# Shaping a minibinder for a DUF3329 domain

The surface this binder covers is largely helical and hydrophobic, with aromatic and aliphatic side chains interrupted by a few polar ones. It belongs to a DUF3329 domain-containing protein from Paracoccaceae. All structures and binding effects here are computed, not measured.

Target sequence: MQILDPFHPMFERPVTRLLTTVLPILWSGLEFFVFNAPLWGAVFLVAGLYAGYMLYIVRPKGPDGGK

The starting binder has 94 residues and three helices: SAEEIAAILLERIAEKLDKIREILARMGESAEPFEKFVEMMFKLFYIGEEYAEEKGESVEEPIVRGLMFLDIWLSLQLADVEAEEEEERRKALN

Predicted structure:
């Protein structure tokens, strides 16, 4: 089950990767510390960490094998 | 009301996805990753809503905030996609 395809050409662009990873993490901070909503902070944190893992760890290893 | 705000945000989200899809199609690319991210967030919102309801907590306000996040995220992505298309057009003129 793969919700994000890290090998999609749009993720070759660093802006797309950063917005998909960093913005949810920043929003998580708002939920935790401004809105005092730990549940919703966790929701956005999971989303951002998942995207970061897929886009910055899985993507470089690639289906192309050992780069 | 929260319901009215959510409806407005959902419409804005759909419009921005459509614009992204149109621009990417002109460049020969798919909007699937943007659509899948939105779909993932809706699934996470659903899970959070069920958990909040089980705890007797409010769900309307947090969902509106989540839709605001998606609207902002799509606005930034749309701006980036528009900039990419503009750059490609400039290169074609040279």
């Amino acid at each position: 089950m793969q919700i994000l395809d890290p090998f999609h050409p749009m993720f070759e662009r660093p802006v797309t990767r950063l917005l998909t990873t960093v913005l949810p993490i920043l929003w998580s901070g708002l939920e935790f510390f401004v809105f005092n909503a730990p549940l919703w902070g966790a929701v956005f944190l999971v989303a951002g960490l998942y995207a970061g893992y897929m886009l910055y760890i899985v993507r470089p290893k690639g289906p192309d094998g050992g780069k | 009301s929260a319901e009215e705000i959510a409806a407005i945000l959902l419409e804005r989200i759909a419009e921005k996805l459509d614009k992204i899809r149109e621009i990417l199609a002109r460049m020969g690319e798919s909007a699937e990753p943007f659509e899948k991210f939105v779909e993932m967030m809706f699934k996470l919102f659903y899970i959070g809503e069920e958990y909040a309801e089980e705890k007797g907590e409010s769900v309307e306000e947090p969902i509106v905030r989540g839709l605001m996040f998606l609207d902002i995220w799509l606005s930034l992505q749309l701006a980036d996609v528009e900039a990419e298309e503009e750059e490609e057009r400039r290169k074609a003129l040279n």

Every replacement is made in the binder, and each design is compared with the incumbent, the best design up to that point.

## 1. What happens with L to E at position 44 and R to K at position 65?

Predicted affinity falls sharply, and no reliable complex emerges. In the incumbent, L44 of helix 2 rests against target A47, while R65 of helix 3 forms a salt bridge with target E31 and contacts F35. Lysine keeps the charge, so glutamate in a nonpolar contact is a plausible, though unproven, cause.

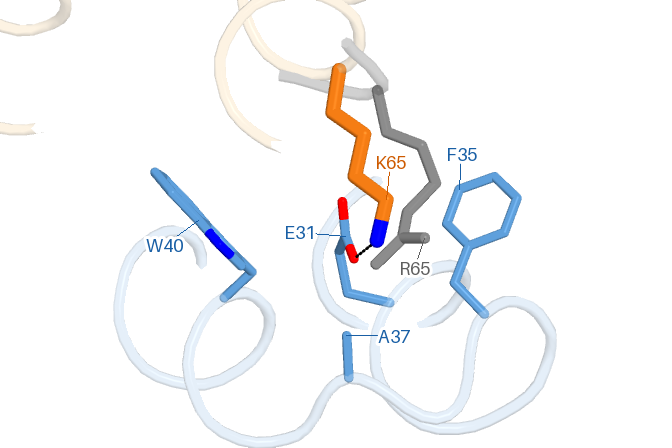
R to K at position 65 near target E31 and F35, with the old side chain gray, the new one orange and target residues blue. Throughout, dashed lines are the polar contacts of just the one model drawn; the text goes by what most predictions agree on, which may be fewer bonds.

## 2. How does the binder fare with G to V at position 48, R to I at 65 and F to M at 69?

The calculation strongly disfavors this design and cannot place it with confidence. G48 only grazes target L39 and W40, but F69 of helix 3 nestles among target L23, P24, W27 and F44. Losing that ring and the charge at 65 could both matter.

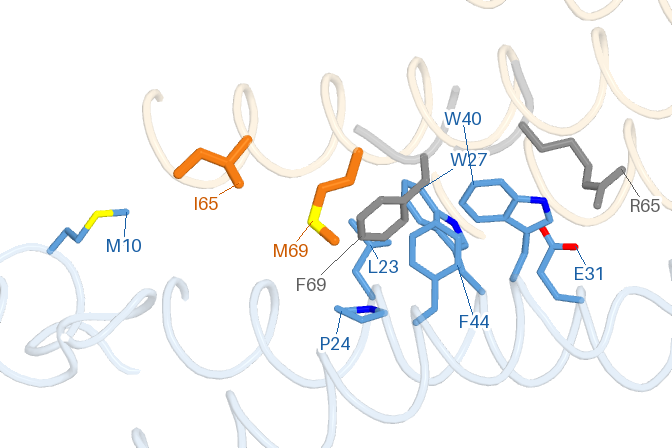
F to M at position 69 and R to I at 65, with target L23, P24, W27, E31 and F44.

## 3. What follows from E to H at position 49, R to Q at 65 and F to W at 69?

The replacements are predicted to impair binding severely, again leaving the placement uncertain. E49 hardly reaches target W40. Glutamine cannot form a salt bridge with target E31, and tryptophan may be too large for the site F69 fills.

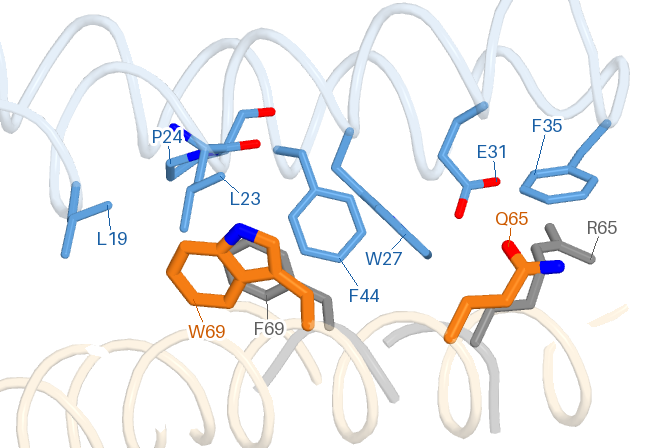
F to W at position 69 and R to Q at 65, with target L23, W27, E31 and F44.

## 4. What about S to T at position 30, E to D at 35 and W to Y at 73?

Predicted affinity rises, making this the incumbent. Y73 of helix 3 keeps tryptophan's contacts with target L19, T20 and L23, but hydrogen-bonds to T20 instead of the L19 backbone. Its hydroxyl plausibly suits this polar spot in a greasy surface. Loop residue T30 still bonds to target H8, and D35 makes no lasting contact. Binder F37 also gains target P24, and binder Q77 bonds to the target's T16 backbone. No replacement can be credited alone.

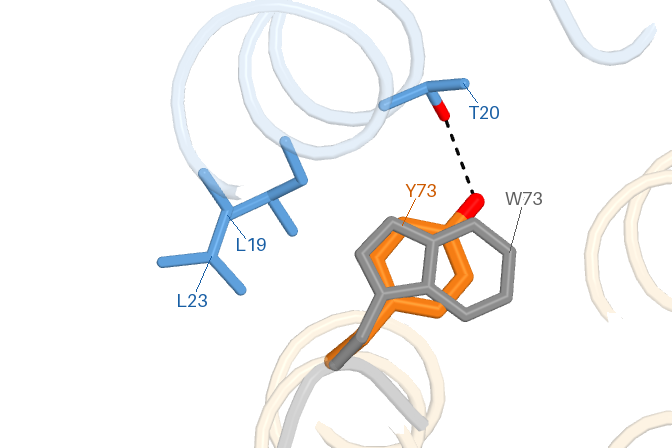
W to Y at position 73, with target L19, T20 and L23.

## 5. What comes of T to L at position 30, G to M at 48 and I to V at 63?

Together they are predicted to destabilize the complex greatly. M48 gains contact with target L39, W40 and V43, but L30 loses the hydrogen bond to target H8, and the shorter V63 scarcely reaches W40. Binder M40 also leaves target A47 and Y50, suggesting that added bulk disturbs helix 2.

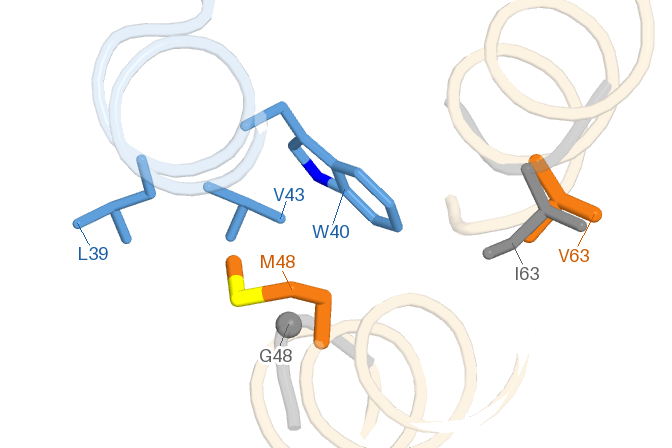
G to M at position 48 and I to V at 63, with target L39, W40 and V43.

## 6. How does helix 3 respond to Y to V at position 73, L to W at 76 and D to V at 80?

The set is predicted to be highly deleterious. V73 retains only target L23, and W76 merely keeps leucine's contact with L19. V80 gives up the salt bridge and backbone hydrogen bond to target R13. Binder Q77 loses its bonds to target T16 and T20 too. A new salt bridge from binder E29 to R13 apparently cannot compensate.

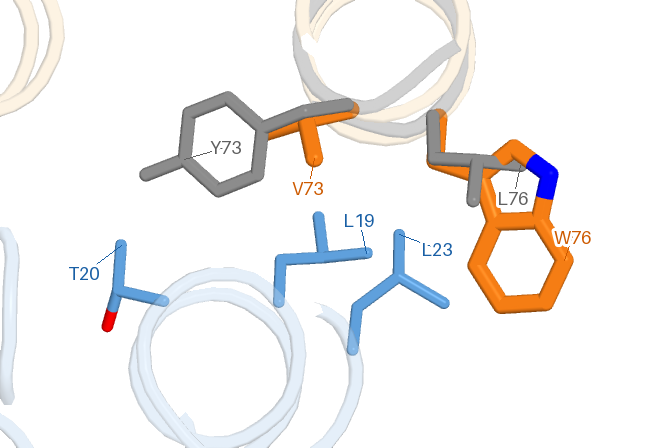
Y to V at position 73 and L to W at 76, with target L19, T20 and L23.

## 7. What is the effect of E to V at position 29 and D to Y at 80?

The pair is predicted to be neutral, so the incumbent stays. Loop residue V29 touches target M10 less than glutamate does. Y80 lies against target R13 and V15, perhaps offsetting the lost salt bridge with its broad ring.

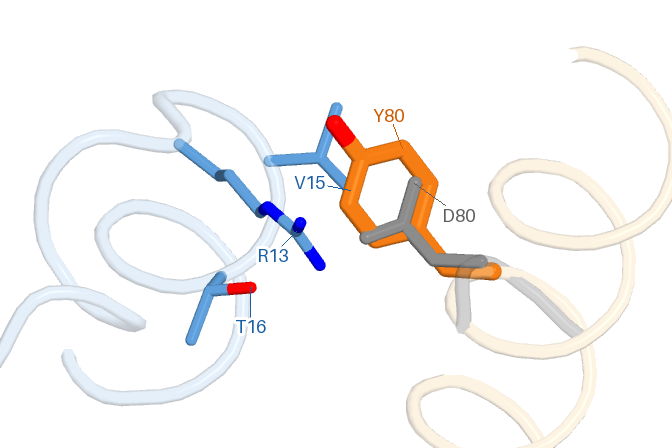
D to Y at position 80, with target R13, V15 and T16.

## 8. How does helix 2 respond to M to S at position 41 and A to L at 52?

Predicted affinity drops steeply. M41 lies against target F44 and A47, whereas small, polar serine holds neither. L52 gains target W40, but the binder shifts and T30 loses its bond to target H8. Methionine may help seat the helix.

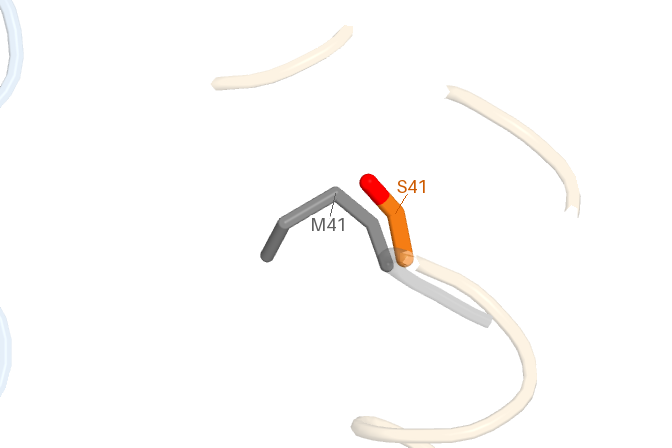
M to S at position 41, with the old binder laid onto the new pose and no target residue close enough to draw.

## 9. What happens with L to A at position 24 and E to V at 29?

The calculation favors this design, which becomes the incumbent. Both A24, in helix 1, and V29 touch target M10 more lightly than their predecessors, so the contacts do not explain the gain. Valine at 29 also appears in neutral design 7, leaving its own contribution unclear.

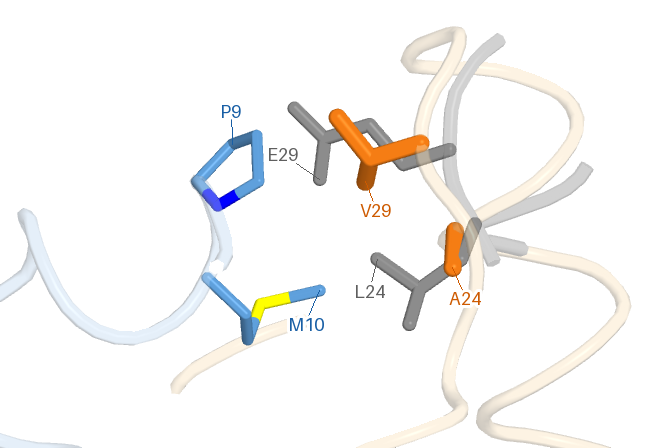
L to A at position 24 and E to V at 29, with target P9 and M10.

## 10. What follows from R to S at position 65, G to F at 66 and D to V at 80?

The complex is predicted to be much less stable. S65 hydrogen-bonds to target W27 and E31, but the salt bridges to E31 and R13 are both gone. F66 reaches target F44, seemingly displacing binder F45, while binder I63 loses target W40.

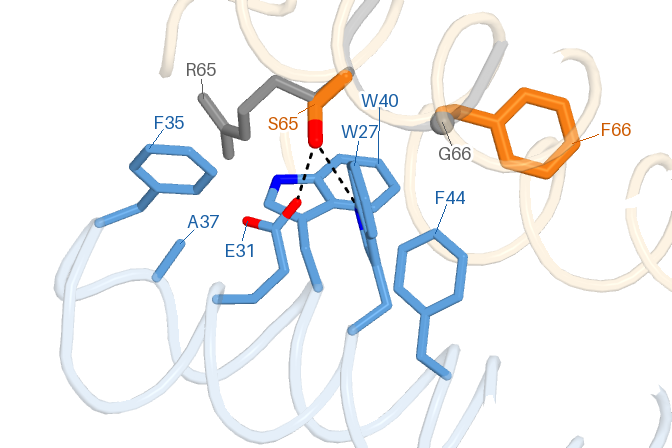
R to S at position 65 and G to F at 66, with target W27, E31, W40 and F44.

## 11. What about A to N at position 2 and K to S at 36?

Predicted affinity is essentially unchanged, and neither replacement is kept. Position 2 makes no lasting target contact. In helix 2, S36 trades lysine's contact with target I3 for a hydrogen bond to the L4 backbone, possibly an even exchange.

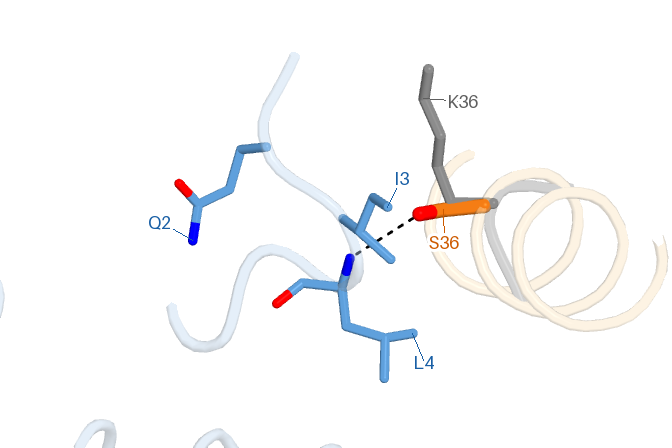
K to S at position 36, with target Q2, I3 and L4.

## 12. What comes of F to D at position 37 and P to W at 62?

Binding is predicted to suffer badly, with no dependable arrangement of the partners. F37 covers target T20 and P24, where aspartate would likely bury a charge. Tryptophan could also crowd target W40, which compact P62 touches in the incumbent.

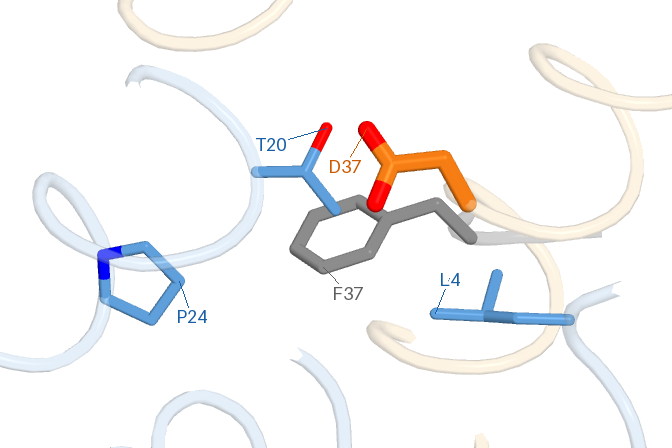
F to D at position 37, laid onto the earlier design's pose, with target L4, T20 and P24.

## 13. How does the binder fare with E to A at position 49 and V to L at 81?

The pair is predicted to improve binding, and both replacements carry forward. Position 49 still only skims target W40. In helix 3, L81 reaches target M10 and R13, where valine just brushes R13. Binder M27 and V29 also settle against target M10 and P9, respectively, although binder D80 loses its backbone bond to R13. Leucine's extra reach is a plausible explanation, but it is not tested alone.

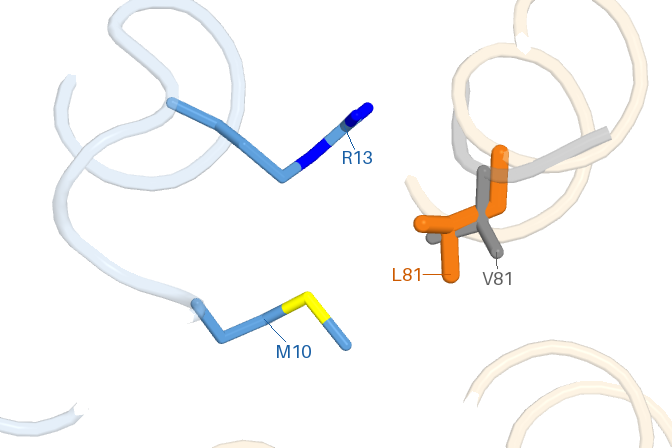
V to L at position 81, with target M10 and R13.

## 14. What is the effect of E to M at position 39, E to I at 57 and R to Y at 65?

Predicted affinity falls. M39 picks up target Q2, and loop position 57 stays out of contact. Y65 keeps target F35 but forfeits the salt bridge to E31, the likeliest cost.

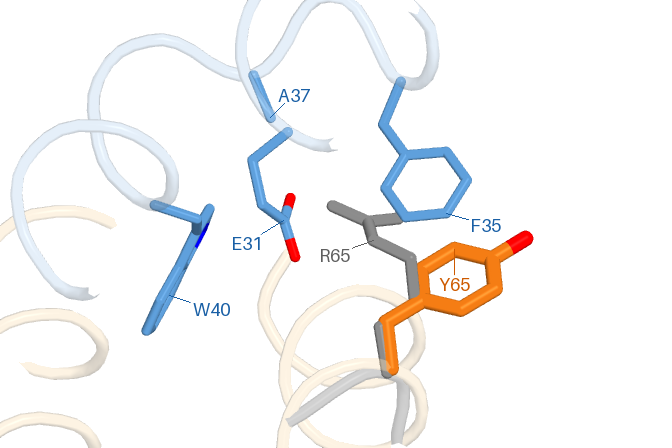
R to Y at position 65, with target E31 and F35.

## 15. What happens with E to F at position 39 and A to Y at 49?

The calculation finds little difference, and the incumbent remains. F39 finds no steady partner, and Y49 only grazes target W40. These helix 2 positions seem too peripheral for aromatic rings to help.

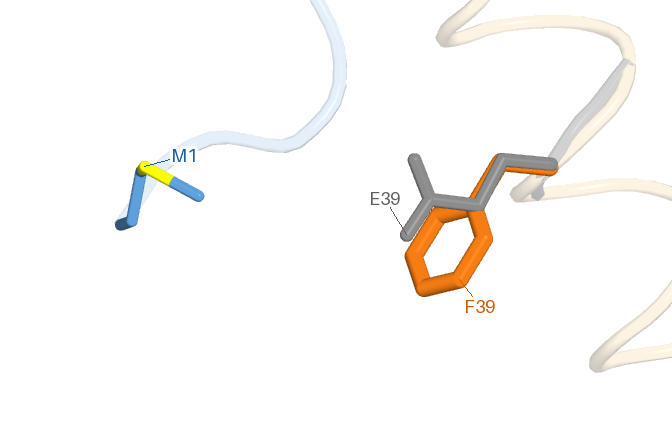
E to F at position 39, with target M1.

## 16. What follows from F to R at position 37 and R to Q at 65?

This design is heavily disfavored by the calculation, which yields no trustworthy complex. Arginine brings charge to the site beside target T20 and P24, while glutamine removes the charge facing target E31. Either could contribute.

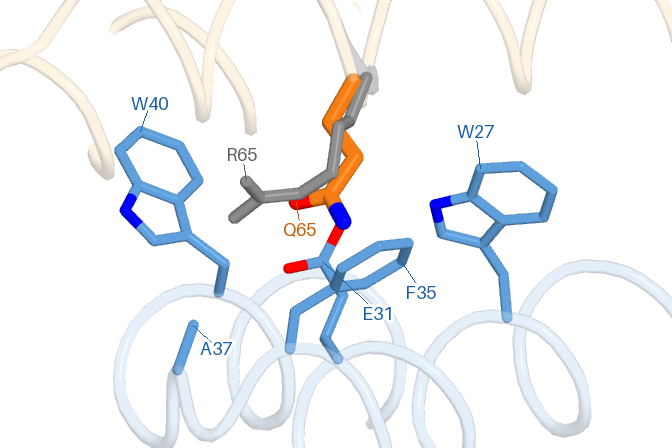
R to Q at position 65, laid onto the earlier design's pose, with target W27, E31 and F35.

## 17. What about P to V at position 33 and L to W at 81?

They are predicted to destabilize the complex substantially. V33, in helix 2, keeps target H8 and F11 and adds M10, while W81 keeps M10 and R13. However, binder M27, V29 and F37 lose target M10, P9 and P24, respectively. Crowding around M10 may push these neighbors away.

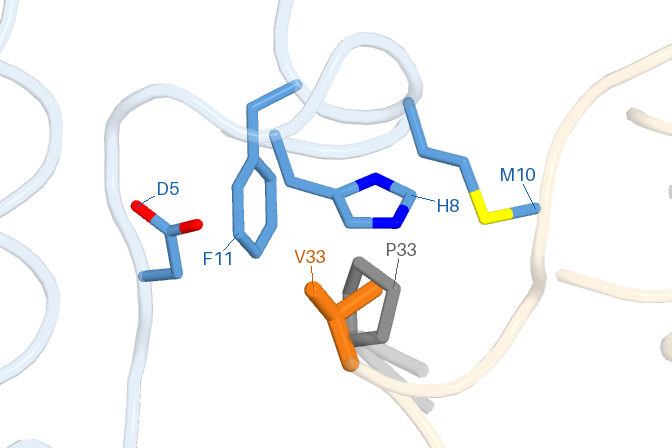
P to V at position 33, with target H8, M10 and F11.

## 18. What comes of K to R at position 36 and F to D at 69?

Predicted affinity declines sharply. R36 gains contact with target I3, but D69 loses target L23 and P24 and sets a charge beside W27 and F44. That mismatch probably outweighs the conservative replacement at 36.

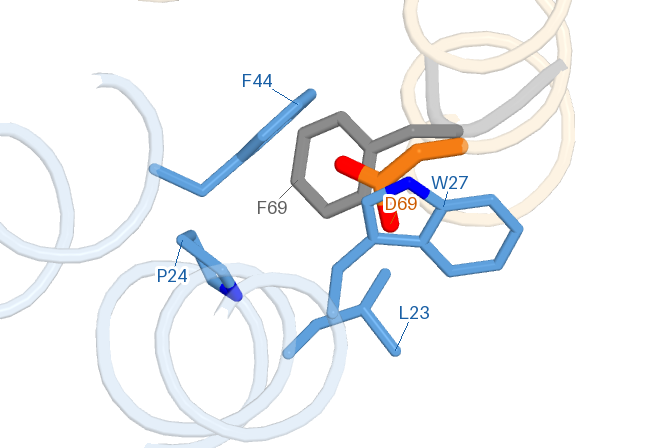
F to D at position 69, with target L23, P24, W27 and F44.

## What the target wants

Design 13 is the best overall, with a confidently modelled interface and far better predicted binding than the start. It carries A24, V29, T30, D35, A49, Y73 and L81.

Final sequence: SAEEIAAILLERIAEKLDKIREIAARMGVTAEPFDKFVEMMFKLFYIGAEYAEEKGESVEEPIVRGLMFLDIYLSLQLADLEAEEEEERRKALN

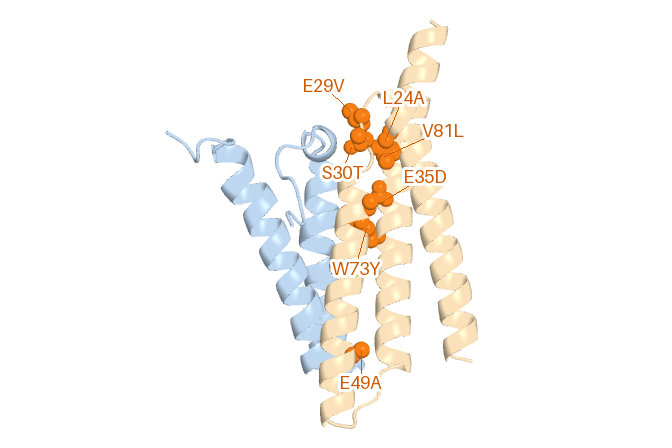
The final complex, with the target pale blue, the binder pale orange and side chains that differ from the start as orange spheres.

Because replacements always come in groups, preferences at single positions are inferences. The predictions favor a hydrophobic core: binder F37 against target T20 and P24, binder M41 and L44 by target A47, and binder F69 among target L23, P24, W27 and F44. Compact nonpolar residues suit the edges, with binder P62 and I63 at target W40 and binder L81 at target M10 and R13.

They also favor well-placed polar groups: binder T30 bonding to target H8, binder Y73 and Q77 to target T20, and binder R65 pairing with target E31. Binder D80 pairs with target R13, though tyrosine appears tolerable there.

The calculations argue against putting charge at binder positions 37, 44 or 69, shrinking 41 or 73, replacing R65, or adding bulk at 48 or 66. Extra contacts bring little predicted benefit when they displace existing ones.